Interviewer: The target is a carboxymuconolactone decarboxylase-like domain-containing protein.

Target sequence: MRLSPLDREDLSTEQQAVLDAIEQGPRGASSPGIGMIGPFGCWVRAPKVGHAVQALGEAIRFDGSLPENIKEIAICTVGIHYRSKFEFSAHRRLALKAGVAEAALDQMVAGESPDLARDELLSFTIASQLVNQHDILDGTYALGVDAFGEEGMIELVATIGYYCLISTTLNAFKIPLADGMRDPFPEDET

Starting binder sequence: MTQAEFEKIVLNQAKNLIGLYPIYGAKQKLHVLDALEQLISDNADDVSDELIAKLYRMIEEAQQ

Predicted structure:
Amino acid sequence: MRLSPLDREDLSTEQQAVLDAIEQGPRGASSPGIGMIGPFGCWVRAPKVGHAVQALGEAIRFDGSLPENIKEIAICTVGIHYRSKFEFSAHRRLALKAGVAEAALDQMVAGESPDLARDELLSFTIASQLVNQHDILDGTYALGVDAFGEEGMIELVATIGYYCLISTTLNAFKIPLADGMRDPFPEDET
Amino acid sequence: MTQAEFEKIVLNQAKNLIGLYPIYGAKQKLHVLDALEQLISDNADDVSDELIAKLYRMIEEAQQ
């Protein structure tokens, strides 16, 4: 890990405020102590920028209009693209909880076109085009608006861009897997 | 990026779009075909003739 050690006891007032926002929000209810784990350790250490980044993540995860499976497929696509072990490991679990087929997630990791349900496959297709081609084909855009509406499409694109930010952060600071996470890309080490 | 890696990305984009084709009704199918045509046009100068021929076969088969 490329971050200096930081104990909860040593936080400045501004750092503590970011930690509290993370742990007292919806993430903390399901994952006690999460505020110092993974990318959140970055937001606590850089509290002015980190406050905004964690707040955007909360809005994307908990306050938008999109179903959980649609968001999690897009996030998993970004995590695979960046080979982010932490991001994909965390969001694979959330995708499964949202009802995404495990076999389809395995196909995504294998670099295959996944056997996903209609709107899930469309989410994967949009995310894949954005991260690989850096644009969305006109017909794909039209399908996205038909399926998710303009507001939903904006939220989906924001989700993809946000998790590009998270994946690059995890990679740049060499953030380790948390305890109990399995390595989703074990072949990358050979 | 190698040529093989680039052609795999293009092929996989086509496979994703073809996977959407049978799921949709007539209007949305036109959007899928429009996306496939644009994918080929945007990449025609940068991929092999073999891949282009394969993509057209896949599109034809999907419409049957």
């Amino acid at each position: 890990m490329r971050l200096s050690p930081l104990d909860r006891e040593d936080l400045s007032t501004e750092q503590q405020a970011v930690l509290d926002a993370i742990e007292q929000g919806p993430r903390g209810a399901s994952s006690p102590g999460i505020g110092m784990i993974g990318p959140f350790g970055c937001w606590v250490r850089a509290p002015k920028v980190g406050h905004a980044v964690q707040a955007l993540g909360e809005a994307i995860r908990f306050d938008g209009s999109l179903p959980e499976n649609i968001k999690e497929i897009a996030i998993c696509t970004v995590g695979i693209h960046y080979r982010s072990k932490f991001e994909f490991s965390a969001h694979r679990r959330l995708a499964l909880k949202a009802g995404v087929a495990e076999a389809a997630l395995d196909q995504m990791v294998a670099g295959e076109s996944p056997d996903l349900a209609r709107d899930e496959l469309l989410s994967f297709t949009i995310a894949s085009q954005l991260v690989n081609q850096h644009d969305i084909l006109d017909g794909t855009y039209a399908l996205g608006v038909d399926a998710f509406g303009e507001e939903g499409m904006i939220e989906l694109v924001a989700t993809i861009g946000y998790y590009c930010l998270i994946s690059t952060t995890l990679n740049a600071f060499k953030i380790p897997l948390a305890d109990g996470m399995r390595d989703p890309f074990p072949e990358d080490e050979t | 990026m190698t040529q093989a890696e680039f052609e795999k990305i293009v092929l996989n984009q086509a496979k994703n779009l073809i996977g959407l084709y049978p799921i949709y009704g007539a209007k949305q199918k036109l959007h899928v075909l429009d996306a496939l045509e644009q994918l080929i046009s945007d990449n025609a100068d940068d991929v092999s003739d073999e891949l282009i021929a394969k993509l057209y076969r896949m599109i034809e088969e999907a419409q049957q």

Designer: Every structure and every shift in binding here is predicted, not measured.

Interviewer: How do the binder changes V32L and L39I affect recognition of the target?

Designer: Predicted recognition suffers badly, so the start remains the running best. L32 reaches target L143, which valine only grazed, and I39 still meets target L137. However, binder Q38 loses its hydrogen bond to the backbone of target D138. Isoleucine, branched near the backbone, may shift this helix, but so might the larger L32.

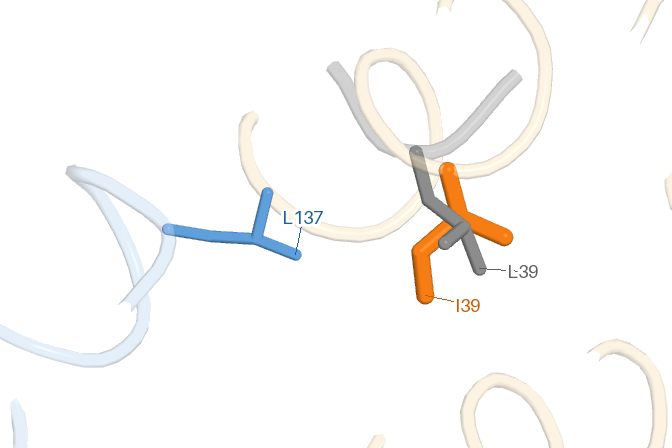
L39I beside target L137, with the old side chain gray, the new one orange and the target blue. Here and below, any dashes link polar atoms that lie close in one sampled model; the description keeps to bonds found in a majority of the models.

Interviewer: Could Y24W, Q38H and L39I cost the binder some grip?

Designer: Yes, the modelled grip loosens sharply. In the binder's loop, W24 keeps tyrosine's contacts with target R118 and L143 and adds L122. I39 stays on target L137, but H38 lacks glutamine's backbone hydrogen bond, and binder I9 and Q13 lose their packing. The extra loop contact apparently cannot compensate.

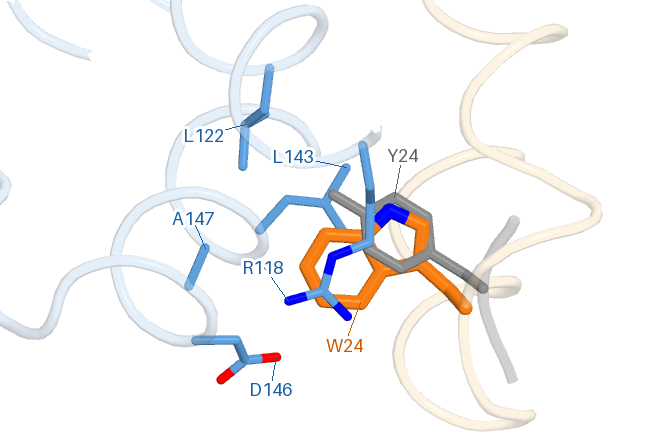
Y24W among target R118, L122 and L143.

Interviewer: Is the mutant with Y24D and A35T an improvement?

Designer: No, a large predicted regression. D24 forms a salt bridge with target R118 but gives up tyrosine's packing there and on L143. T35 keeps target L137 and loses G139, while binder Q38 loses its backbone bond. A charge pair may be a poor substitute for a ring, or threonine may crowd the helix.

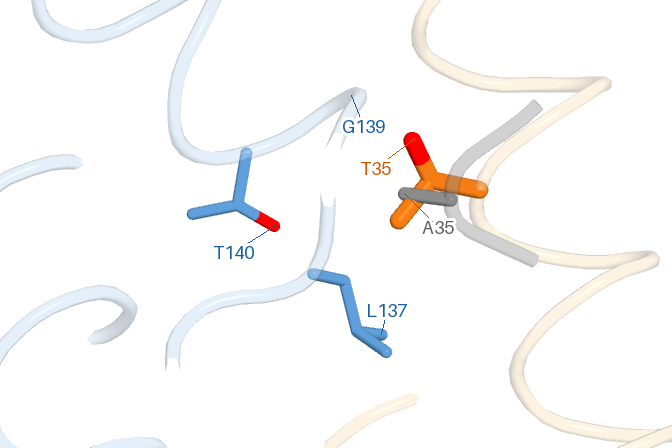
A35T near target L137, G139 and T140.

Interviewer: Say whether Q13V, Y24Q and A35L raise binding.

Designer: They don't; predicted binding falls steeply. No reliable bound arrangement emerges, so I have no new contacts to read. Binder Q13 lay against target S128 and Q129, Y24 against R118 and L143, and A35 against L137 and G139. Leucine may not fit alanine's space, though any of the three could be responsible.

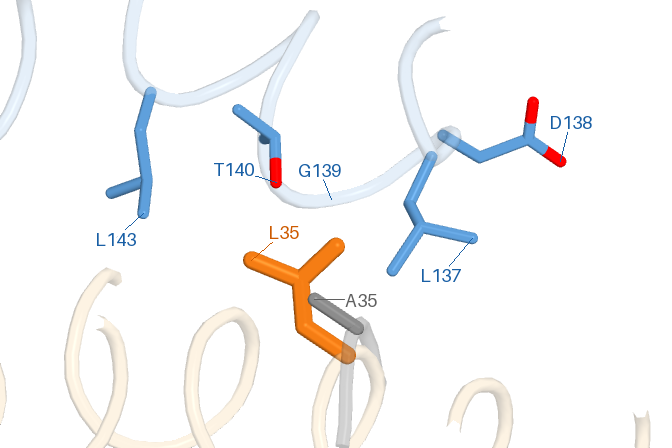
A35L with target L137, G139 and L143.

Interviewer: Do Y24L and Q38H leave affinity intact?

Designer: No, computed affinity drops. Like tyrosine, L24 rests on target R118 and L143, so a nonpolar side chain can preserve those contacts. H38 hardly reaches target L137 and loses the bond to the D138 backbone. That makes histidine the likelier cause, without proving it.

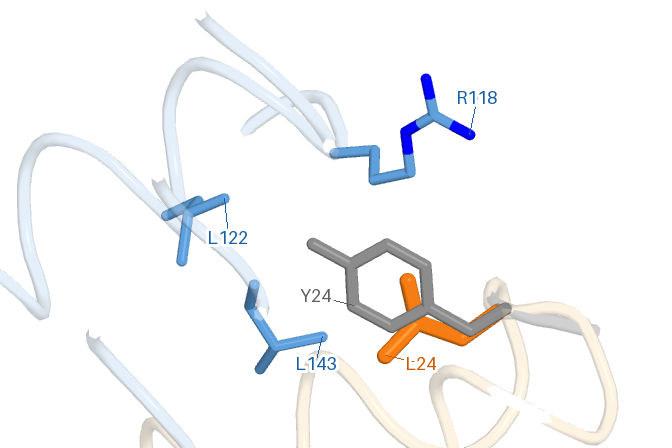
Y24L beside target R118, L122 and L143.

Interviewer: Does binding survive K15G, G19E and I23T intact?

Designer: Yes, and it is predicted to improve, making this the running best. All three sit in the binder's first helix. G15 gives up lysine's contact with target S113. E19 lies against target L121, which glycine scarcely reached, despite the like charge of target D115 nearby. T23 keeps isoleucine's contact with target R118 and adds a hydrogen bond through its own backbone. The gains plausibly outweigh the repulsion.

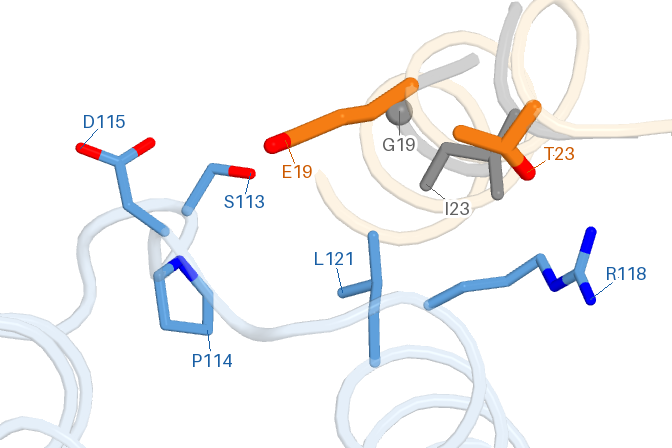
G19E and I23T near target D115, R118 and L121.

Interviewer: What do K8T and L20P do to recognition?

Designer: It suffers greatly in the prediction, with no dependable complex. Binder K8 only brushed target G111, whereas L20 nestled against target R118, L121 and L122. Proline lacks both leucine's reach and the backbone hydrogen that a helix uses for bonding, so I suspect L20P.

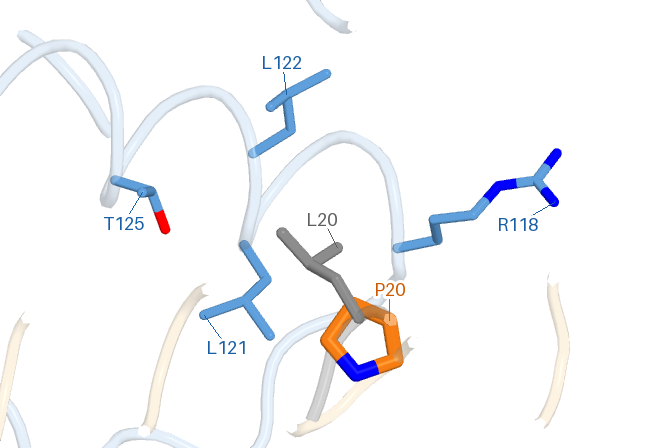
L20P laid onto the earlier design's pose, near target R118, L121 and L122.

Interviewer: Could F6R and T23M cost the binder some grip?

Designer: No, the predicted grip tightens, and both join the running best. M23 loses the backbone bond to target R118 but still touches it and now reaches L121. A long, flexible, nonpolar chain seems suited to leucine and arginine's carbon stem. F6 only skimmed target Q133 and R6 has no lasting contact, so any contribution there is unexplained.

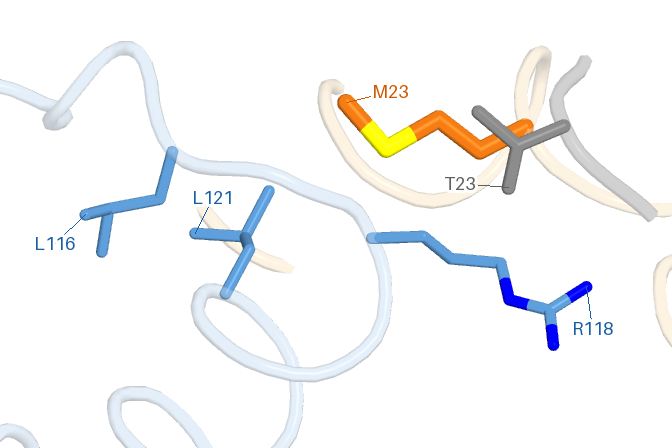
T23M with target L116, R118 and L121.

Interviewer: Does the mutant with G15Q, H31E and Q38H represent an improvement?

Designer: No, a severe computed regression, and the binder cannot be placed with confidence. G15 had little contact, but H31 lay on target G139, A142 and L143, and Q38 bonded to the backbone of target D138. Glutamate may sit poorly near target D146, and every mutant with Q38H has fared worse, but I cannot separate the effects.

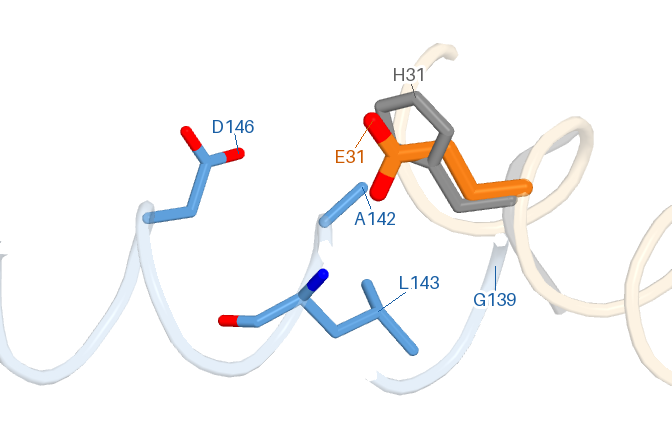
H31E laid onto the earlier design's pose, near target G139, A142, L143 and D146.

Interviewer: Say whether Q13E, E19D and A35S raise binding.

Designer: They don't; predicted binding is about flat, and the running best stands. E13 adds a hydrogen bond to the backbone of target Q129. S35 keeps alanine's packing and bonds to target G139 and T140. The shorter D19 retains a bond to target S113 but loses L121. New hydrogen bonds may gain little because they replace bonds to water.

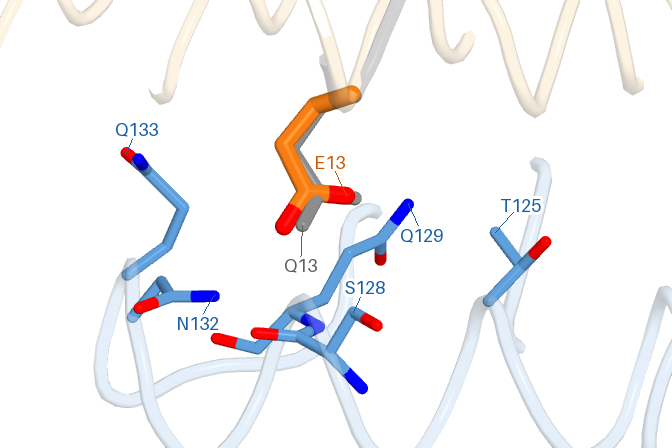
Q13E near target S128, Q129 and N132.

Interviewer: Do E19K and H31D leave affinity intact?

Designer: Yes, expected affinity is about the same, so neither is kept. K19 turns the repulsion with target D115 into a salt bridge and still touches L121. D31 retains histidine's contacts with target G139, A142 and L143, while binder M23 slips off target L121. A gain at 19 might be cancelled by a cost at 31.

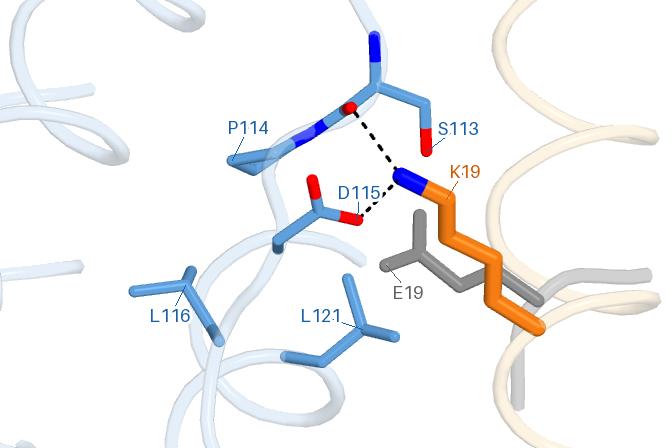
E19K beside target S113, D115 and L121.

Interviewer: Does binding survive A35L, Q38S and L39M intact?

Designer: No, it weakens drastically in the prediction, leaving no trustworthy arrangement. All three original residues lay against target L137, and A35 also met target G139. Glycine lets a helix approach closely, so leucine could hold it away, while serine may be too short for glutamine's backbone bond.

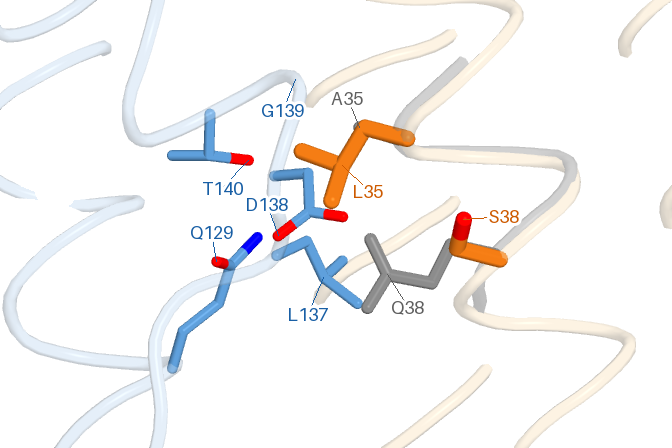
A35L and Q38S laid onto the earlier design's pose, near target L137, D138 and G139.

Interviewer: Help me understand the effect of Q13N and E19K on recognition.

Designer: Predicted recognition improves, and this becomes the running best. N13 gives up glutamine's contact with target S128 but hydrogen-bonds to Q129. K19 again pairs with target D115, bonds to the S113 backbone and lies along L121. Binder I9 and N43 also gain contacts with target Q133. Lysine's charged tip and nonpolar stem seem well matched here, though neither change is tested alone.

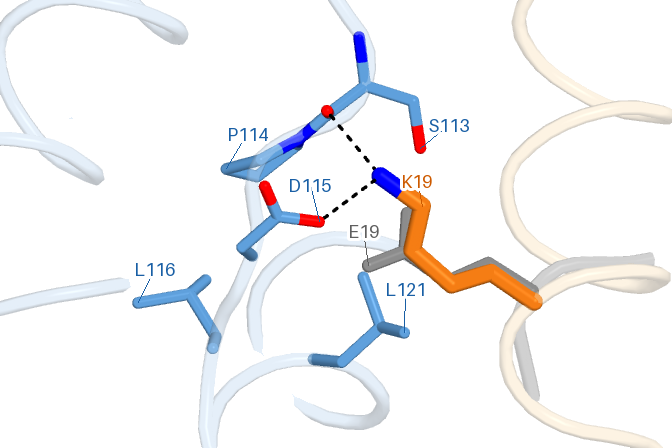
E19K among target S113, P114, D115 and L121.

Interviewer: Could N13Q, M23I and Y24D cost some grip?

Designer: Yes, the computed grip loosens greatly. Q13 still bonds to target Q129, but I23 and D24 make no stable contact, where methionine and tyrosine together covered target R118, L121 and L143. This time aspartate does not even form a salt bridge. Losing that patch probably explains much of the drop.

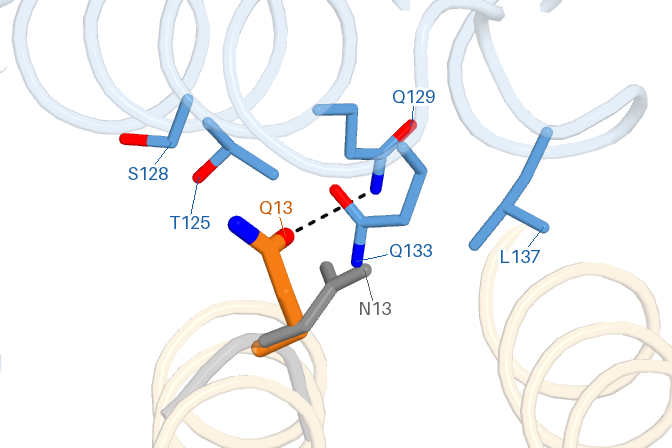
N13Q near target S128, Q129 and Q133.

Interviewer: Is the mutant with Q38F and L39F an improvement?

Designer: No, a predicted regression. F39 keeps target L137 and adds Q133, but F38 only grazes L137, and its ring cannot replace the hydrogen bond to target D138. Binder N13 also loses target Q129, perhaps because the added bulk disturbs the neighbouring helix.

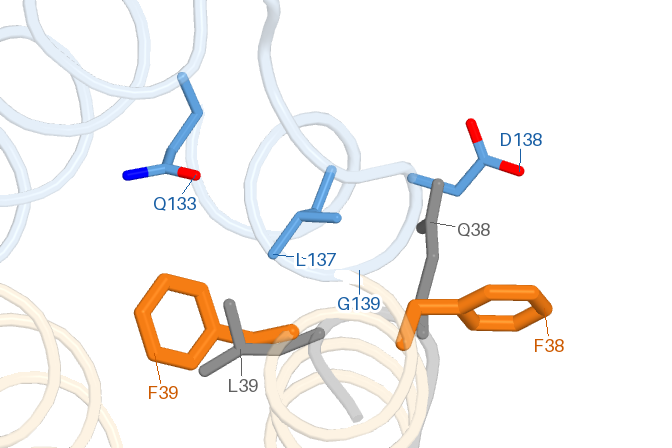
Q38F and L39F with target Q133, L137 and D138.

Interviewer: Say whether K8V and L20F raise binding.

Designer: They don't; they lower modelled binding. Position 8 has no regular target contact either way. F20 keeps target R118 and L121 and adds A117, but loses L122 and T125, while binder N16 comes off target F124 and T125. The flat ring seems to fit less well than leucine, and a new salt bridge from binder K27 to target D146 does not rescue the mutant.

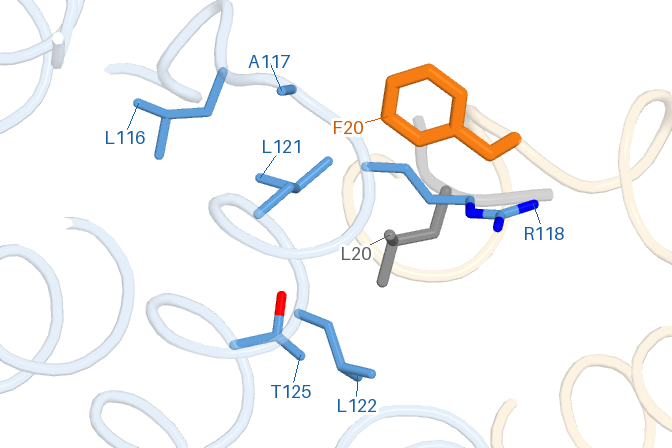
L20F among target A117, R118, L121, L122 and T125.

Interviewer: Do G15N and Q38D leave affinity intact?

Designer: Yes, predicted affinity is essentially intact, and the running best stays. N15, like glycine, only brushes target S113. D38 loses glutamine's packing and backbone bond and puts a negative charge near target D138. The contacts don't explain why that is tolerated, but it shows the bond is not indispensable.

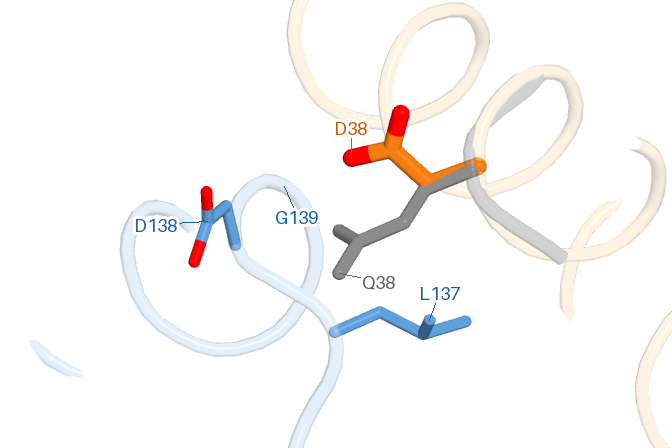
Q38D beside target L137, D138 and G139.

Interviewer: Which design is best overall?

Designer: The one carrying F6R, Q13N, K15G, G19K and I23M relative to the start. It is predicted to bind far better, with a confidently modelled interface.

Final sequence: MTQAEREKIVLNNAGNLIKLYPMYGAKQKLHVLDALEQLISDNADDVSDELIAKLYRMIEEAQQ

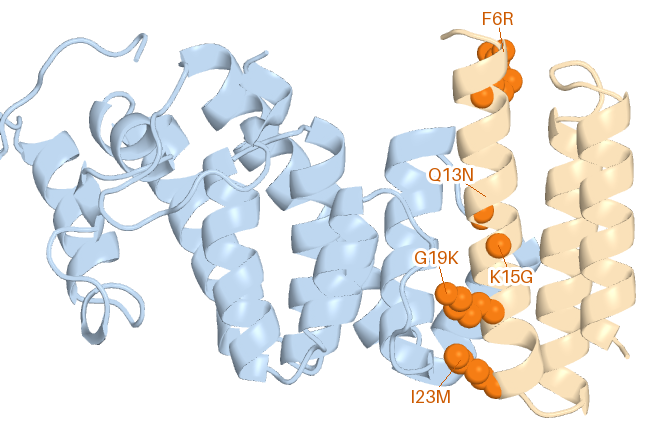
The final complex, with the target pale blue, the binder pale orange and the side chains that differ from the start as orange spheres.

Interviewer: What does this target want from a binder?

Designer: The predictions favor nonpolar cover over target R118, L121, L122 and L143, supplied by binder L20, M23 and Y24. Around that patch they favor well-placed polar groups: lysine at 19 opposite target D115, and asparagines at 13 and 16 bonding to target Q129 and S113, although 16 is never varied.

On the binder's second helix, they favor a small residue at 35, alanine or serine, against target G139, and leucine at 39 against target L137. H31 and Q38 complete that face, and aspartate appears tolerated at either.

They disfavor mutants with proline or phenylalanine at 20, replacements for Y24, threonine or leucine at 35, or a ring at 38. Because the changes always come in groups, these preferences are inferences. Across them, an added contact or salt bridge seldom seems to pay when it displaces close-fitting packing.